# Minibinder designs against a ketopantoate reductase C-terminal domain-containing protein

The target is a protein from Streptomycetaceae, annotated as containing a ketopantoate reductase C-terminal domain. The sequence used here may be only one domain of it.

Target sequence: MINRDISLRLAAGRGRLVTQLADAAASWGGQVPEDPGITELADLLEAAANGVPARPGDPGPNPRTLLAGAVEDLRAAARLGGLLPAVTLWHLQRAIDQEHTAHQQNTAPARRLGNGR

The binder is a helical minibinder of 70 residues.

Starting sequence: QKLKLDLSKKQLEVLSKALGMPIERVEEQVKILIHLYSNPSFRKKRKISKKTVEIIIKEIQSFLKKKLGV

The predicted pose of the binder on its target:
């Protein structure tokens, strides 16, 4: 049973996170449709993940692995279909966090302690 | 520290089916939720309030109670 006020706040939060994920998908080269659904965003980020080279030997999570994790969270959110709205929102936020880290790692030089320049 | 998400294997299986995730992945996410509940610095970094974490945990508990009658 969902409190109606909580449900309205969760719907507003969902919209913001979907917008953020749409911007993320576009930043990876996706052609984001108008009013995208969570499944469409997952498909776009999955395509992006497949285009990121694997980086063997890197001890931390690489951008490909992080995008794959984001896709898994989006698939879970889509599967819930509003059944568990707070859990859905949490999965959307996890996907955003993983994509954000992937983006930072993908755009940064592959050097960690480099004192270049 | 009032809320607990100490889930049985059967409860984890119900969540696994609902999320479409393996049980091991559900266990990891439950651990993250417990950490968010107990750690203010972690909540601040993730920009999520303790109240929101409590809502998520209570939603899971209510869902499991409906599915399993407990």

The site is mostly helical. It includes a nonpolar stretch made of target residues Ala76, Leu80, Leu83, Leu84, Pro85, Ala86, Val87 and Trp90, with Leu83 and Leu84 in a loop. Also at the site are His91, the charged Glu72, Arg79 and Arg94, and, near the target's N-terminus, Ile6 and Arg9.

All structures and binding effects described here are computational predictions that still await testing by experiment. Each design is compared with the parent sequence, meaning the best one up to that point, and mutations always refer to the binder.

## R25F

R25F ranks far worse than the starting sequence. Arg25, on binder helix 2, forms a salt bridge with target Glu72. Phenylalanine offers that carboxylate neither a positive charge nor a hydrogen bond donor, and the variant cannot be placed on the target with confidence. Loss of the charge pair is a likely cause, and Arg25 stays.

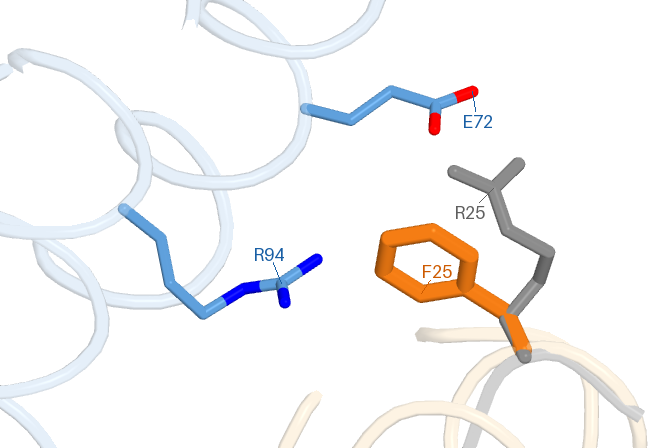
R25F laid onto the parent's pose near target Glu72 and Arg94, with the old side chain in gray, the new one in orange and target residues in blue. These views use one predicted model apiece and draw its polar contacts as dashes; the description keeps to bonds found in a majority of the models.

## F63V

With F63V, the design ranks much lower. Phe63, on binder helix 4, rests against target loop residues Leu83 and Leu84. Valine is also hydrophobic but much shorter, so it may not reach the leucines. No reliable binding mode emerges, and the mutation is dropped.

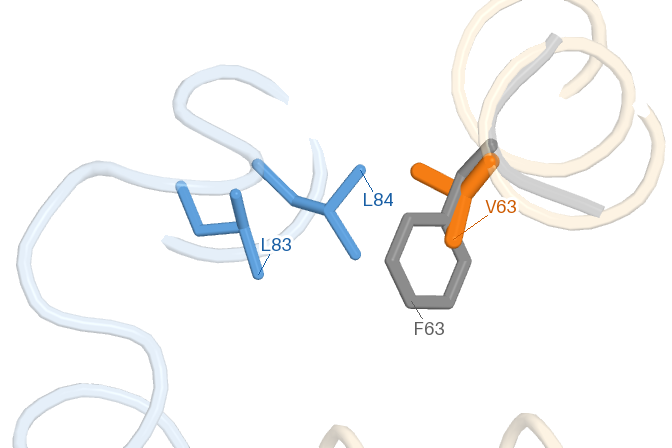
F63V overlaid on the parent's pose, with target Leu83 and Leu84.

## F63I

F63I also ranks far below the parent sequence. Isoleucine is a little larger than valine, yet the predicted complex is again uncertain. Hydrophobicity alone seems insufficient against Leu83 and Leu84: a side chain that branches close to the backbone lacks the reach and flat face of a ring. Phe63 is retained.

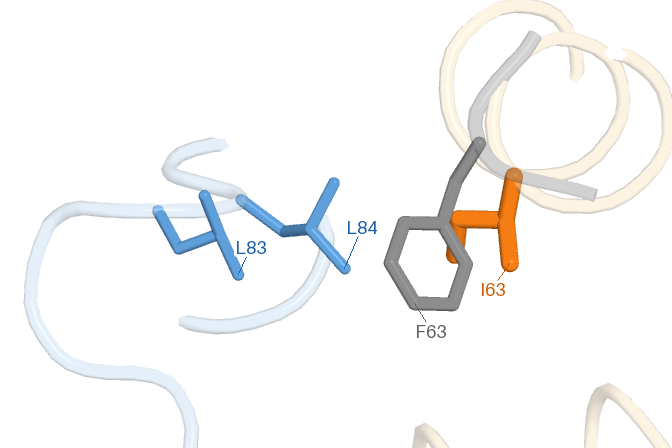
F63I beside target Leu83 and Leu84.

## K51E

The K51E design ranks better. Lys51, on binder helix 4, puts a positive charge close to target Arg9, which is also positive. Glutamate forms a salt bridge with that arginine instead. Turning a repulsion into an attraction plausibly explains the gain, and K51E enters the parent sequence.

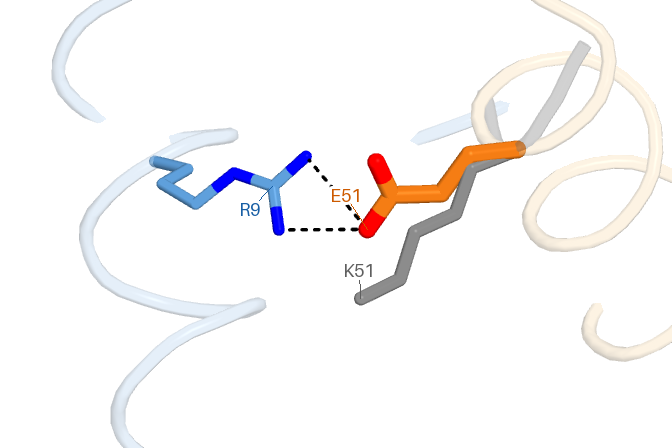
K51E next to target Arg9.

## L19F + G20E + I32M + F63W

Together, L19F + G20E + I32M + F63W rank far worse. On binder helix 1, Leu19 touches target Leu80 in the current parent, while Phe19 also reaches Val87 and His91 and has a backbone hydrogen bond with Arg79. In the following loop, Gly20 only grazes Arg79, whereas Glu20 lies against it and forms a salt bridge. Met32 keeps the contact that Ile32 makes with target Trp90. Trp63 holds on to Leu84 but loses Leu83.

Most of these contacts look favorable, so they do not readily explain the drop. A poor fit of the bulky tryptophan or the loss of a flexible loop glycine could contribute, but the effects cannot be separated. None of the mutations is kept.

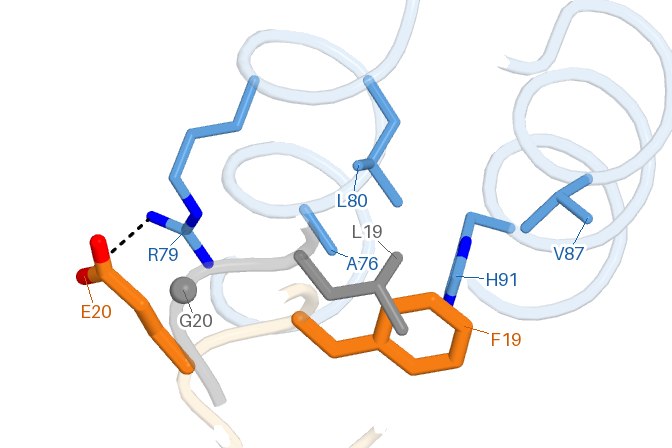
L19F and G20E with target Ala76, Arg79, Leu80, Val87 and His91.

## R25F with Glu51 in place

R25F ranks far lower on this parent sequence too. It again removes the salt bridge between binder Arg25 and target Glu72, and again leaves the binder's position unresolved. The Glu51 pairing with target Arg9 apparently cannot compensate, so the arginine remains.

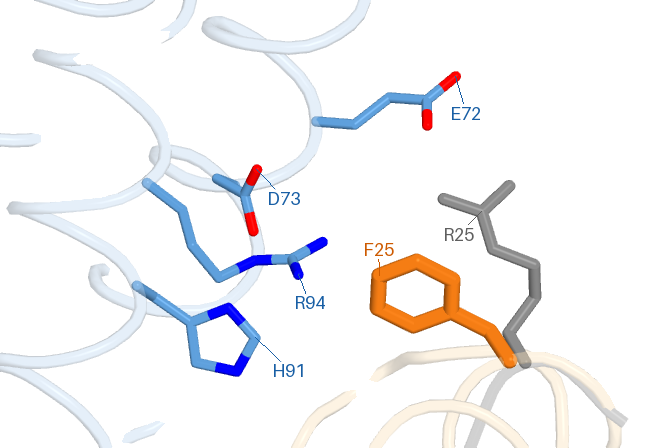
R25F superimposed on the parent's pose, near target Glu72, Asp73, His91 and Arg94.

## G20K + I55V + E59R + F63L

The combination G20K + I55V + E59R + F63L ranks much worse. In the parent, Gly20 brushes target Arg79, Ile55 contacts Ile6, and Phe63 covers Leu83 and Leu84. Glu59, on binder helix 4, lies along target Leu84, Pro85 and Ala86 and hydrogen bonds to the backbone of Ala86 and Val87.

The variant has no dependable docked structure. Lysine would bring a positive charge near Arg79, valine shortens a hydrophobic contact, arginine reverses the charge at 59, and leucine removes the ring at 63. Any of these could matter, and the set is discarded.

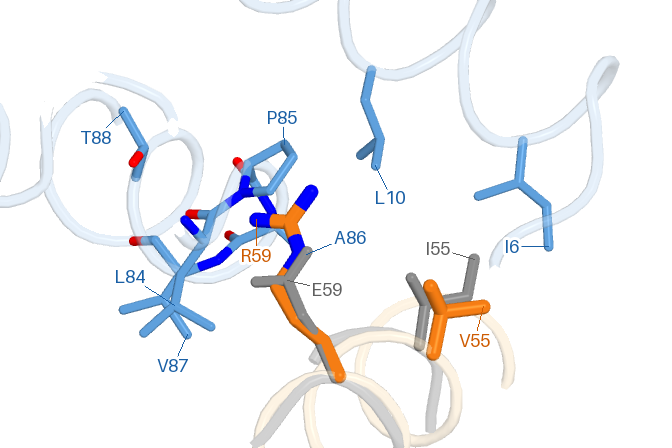
E59R and I55V laid onto the parent's pose, with target Ile6, Leu10, Leu84, Pro85, Ala86, Val87 and Thr88.

## A18N + L19D + M21I + L33Y

A18N + L19D + M21I + L33Y ranks well below the parent sequence, by a large margin. Binder Ala18 has only slight contact with target Arg79 and Leu80, as does Met21 with Ala76 and His91. Leu19 sits against Leu80, and Leu33 against Trp90. The mutant's placement is too uncertain to read new contacts from. Aspartate at 19 is a reasonable suspect, since burying a carboxylate against a leucine is costly, but it is not tested alone. The parent is unchanged.

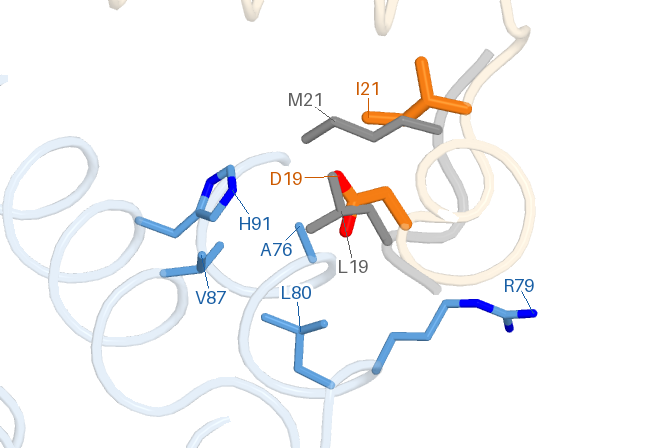
L19D and M21I overlaid on the parent's pose, with target Ala76, Arg79, Leu80, Val87 and His91.

## L33Y

On its own, L33Y ranks far worse. Tyr33, on binder helix 2, still contacts target Trp90 as the leucine does, and binder Leu36 and Ile48 now touch that ring too. Binder Arg46, however, comes close to the like charge of target Arg94.

The larger side chain may force an unfavorable rearrangement around Trp90, though the contacts do not settle the cause. This mutation could also account for the drop in the preceding combination. Leu33 stays.

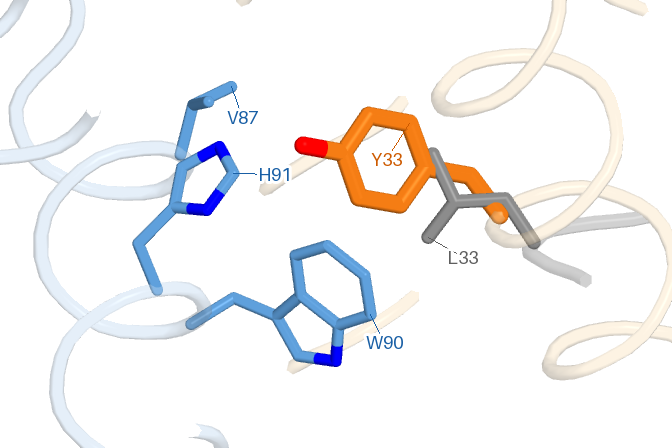
L33Y with target Val87, Trp90 and His91.

## L19W + E59I + I60W + F63W

For L19W + E59I + I60W + F63W, the ranking is far lower. Tryptophans replace binder Leu19 against target Leu80, Ile60 against Val87, and Phe63 against Leu83 and Leu84. Isoleucine at 59 cannot make the glutamate's hydrogen bonds to the target backbone. No convincing complex is predicted. Crowding and the lost hydrogen bonds are both possible reasons, and none of the mutations is carried forward.

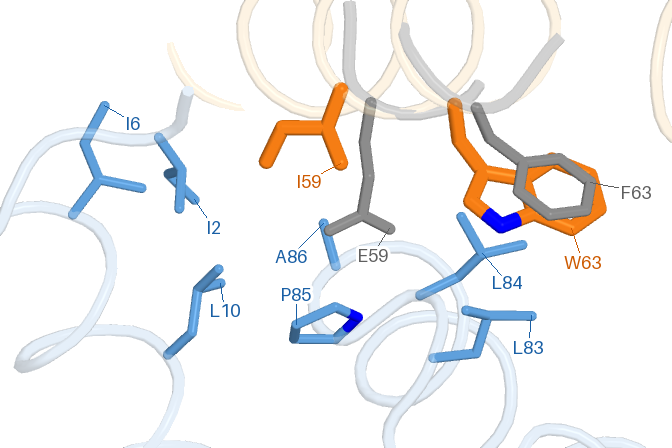
E59I and F63W superimposed on the parent's pose, with target Ile2, Ile6, Leu10, Leu83, Leu84, Pro85 and Ala86.

## E59R

E59R alone ranks much worse, and the binder no longer has a well-defined position on the target. Glu59 hydrogen bonds to the backbone of target Ala86 and Val87, where a helix begins. Backbone NH groups are exposed at the start of a helix, and a carboxylate is well suited to cap them. Arginine is a donor with the opposite charge, so it probably cannot fill this role. Glu59 is retained.

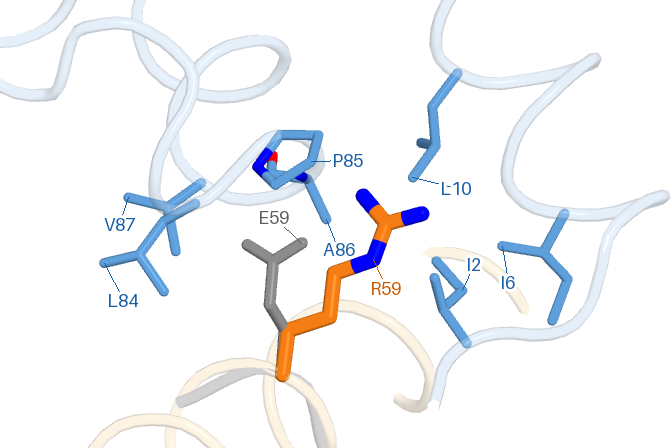
E59R laid onto the parent's pose, with target Ile2, Ile6, Leu10, Leu84, Pro85, Ala86 and Val87.

## Q29L

Q29L ranks far higher than the parent sequence. Gln29, on binder helix 2, lies against target Trp90 and hydrogen bonds to His91. Leu29 gives up the hydrogen bond and keeps the Trp90 contact. Nearby, binder Leu36 comes onto Trp90 while Ile32 moves off it, and Arg25 now lies snugly against target Glu72.

A nonpolar side chain seems to suit the tryptophan's face better than an amide, which must shed water to be buried there. Leucine also favors a helical backbone. Q29L joins K51E in the parent sequence.

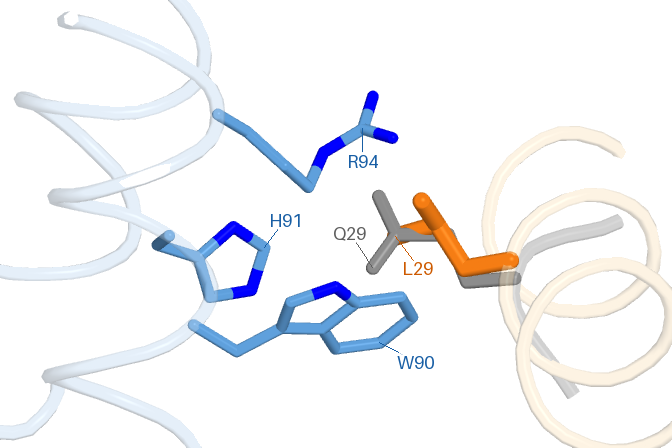
Q29L with target Trp90, His91 and Arg94.

## K4E + M21V + L36A + E51K

The K4E + M21V + L36A + E51K design ranks far lower. Binder Lys4, in a loop, has no consistent contact with the target. Met21 now touches target Glu72, Leu36 touches Trp90, and Glu51 pairs with Arg9. The mutations shorten the side chains at 21 and 36 and restore the lysine that ranks worse at 51.

The resulting complex is not predicted with confidence. The starting sequence does dock with Lys51, so that reversal is unlikely to be the whole explanation. All four mutations are dropped.

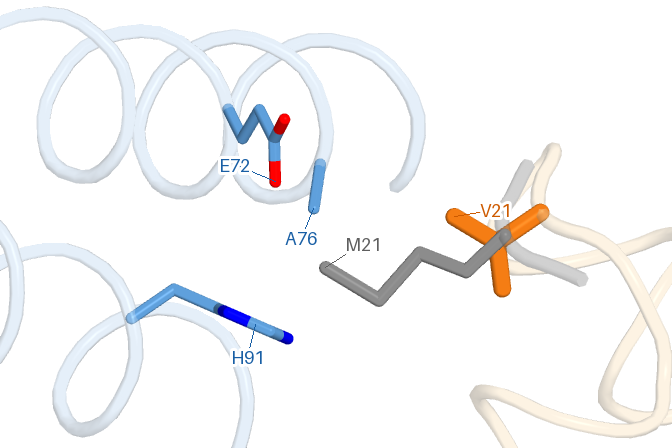
M21V with target Glu72, Ala76 and His91.

## K17E

K17E ranks about the same as the parent sequence. Lys17, on binder helix 1, has a backbone hydrogen bond with target Arg79, and Glu17 preserves it without forming a salt bridge. A contact made through the backbone would be expected to tolerate this charge reversal. Binder Leu29 gains contact with target Arg94 and Ile32 returns to Trp90, without a clear benefit. The parent keeps Lys17.

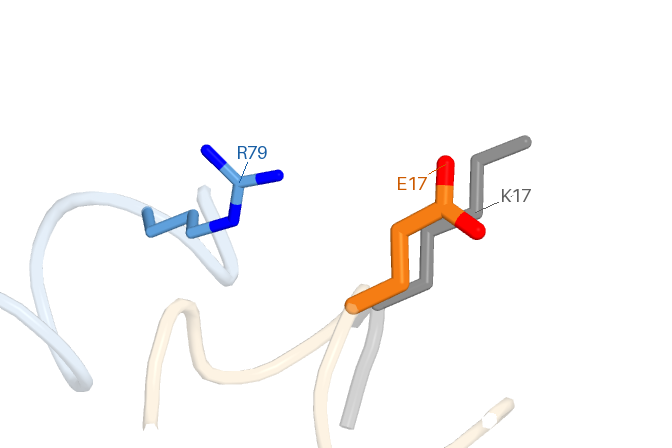
K17E beside target Arg79.

## K17E + M21L + I32E + F63Y

K17E + M21L + I32E + F63Y ranks higher. Glu17 again keeps the backbone hydrogen bond with target Arg79. In the binder loop, Leu21 retains the methionine's contact with Glu72 and adds Ala76. Ile32, on helix 2, only skims target Trp90 and Arg94, while Glu32 lies along Trp90 and forms a salt bridge with Arg94. Tyr63 covers both Leu83 and Leu84, as phenylalanine does. Binder Leu29 also picks up His91 and Arg94, although Arg46 moves near the like charge of Arg94.

Glutamate looks well matched to position 32, where its methylene groups can meet the tryptophan and its carboxylate the arginine. Still, only K17E has been tested alone, with no clear effect, so no single mutation can be credited. All four are carried forward.

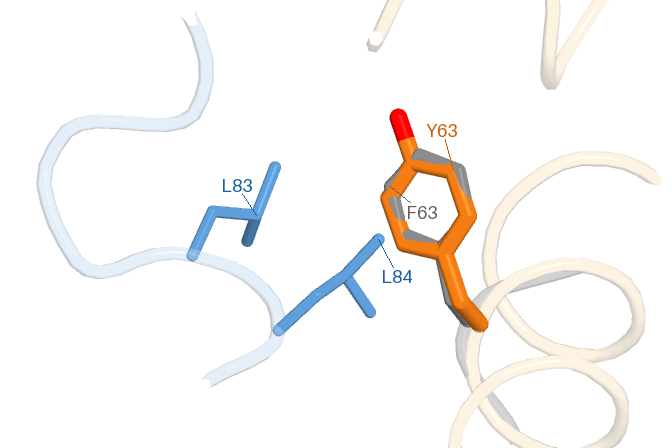
F63Y with target Leu83 and Leu84.

## E59Y

With E59Y the design ranks far worse, and no trustworthy binding mode is found. Tyrosine might cover target Leu84 and Pro85, but its neutral hydroxyl on a long, rigid ring is a poor substitute for the carboxylate that meets the backbone of Ala86 and Val87. As with arginine at this position, losing those hydrogen bonds is the likely cause. Glu59 stays.

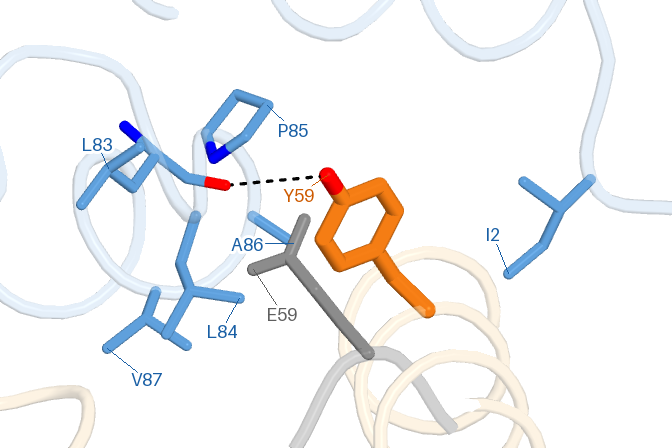
E59Y overlaid on the parent's pose, with target Ile2, Leu83, Leu84, Pro85, Ala86 and Val87.

## The resulting design

The best design carries K17E + M21L + Q29L + I32E + K51E + F63Y. It ranks far better than the starting sequence, and its interface is predicted with confidence.

Final sequence: QKLKLDLSKKQLEVLSEALGLPIERVEELVKELIHLYSNPSFRKKRKISKETVEIIIKEIQSYLKKKLGV

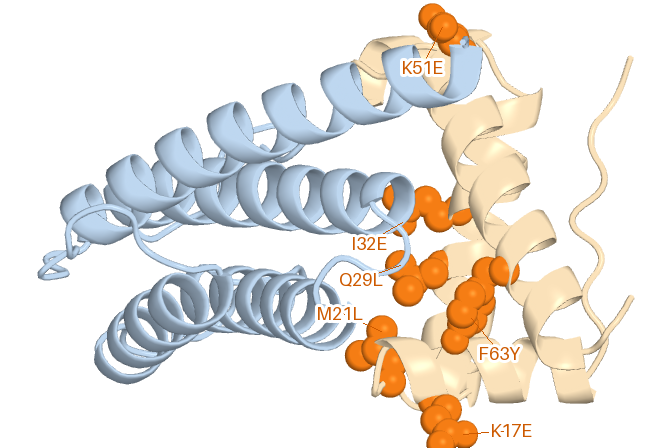
The whole final complex, with the target in pale blue, the binder in pale orange and side chains that differ from the start as orange spheres.

## What this target wants from a binder

The predictions favor a hydrophobic patch around target Trp90, supplied by binder Leu29, Leu33, Leu36 and Ile56. Leucine ranks far better than glutamine at 29 and far better than tyrosine at 33. Binder Leu19 against target Leu80, Ile55 against Ile6 and Ile60 against Val87 extend the nonpolar interface, although these positions are only varied in combinations.

On helix 4, the predictions favor glutamate at 59 to meet the backbone of target Ala86 and Val87, and phenylalanine or tyrosine at 63 to cover Leu83 and Leu84. Valine and isoleucine rank far worse at 63, while leucine and tryptophan appear there only in poorly ranked combinations.

Around this core, complementary charges are favored: binder Arg25 for target Glu72, Glu51 for Arg9 and, less certainly, Glu32 for Arg94. Position 17 accepts lysine or glutamate. The predictions argue against placing a positive charge beside Arg9, against trading Arg25 or Glu59 for an aromatic ring, and against adding bulk simply to gain contacts.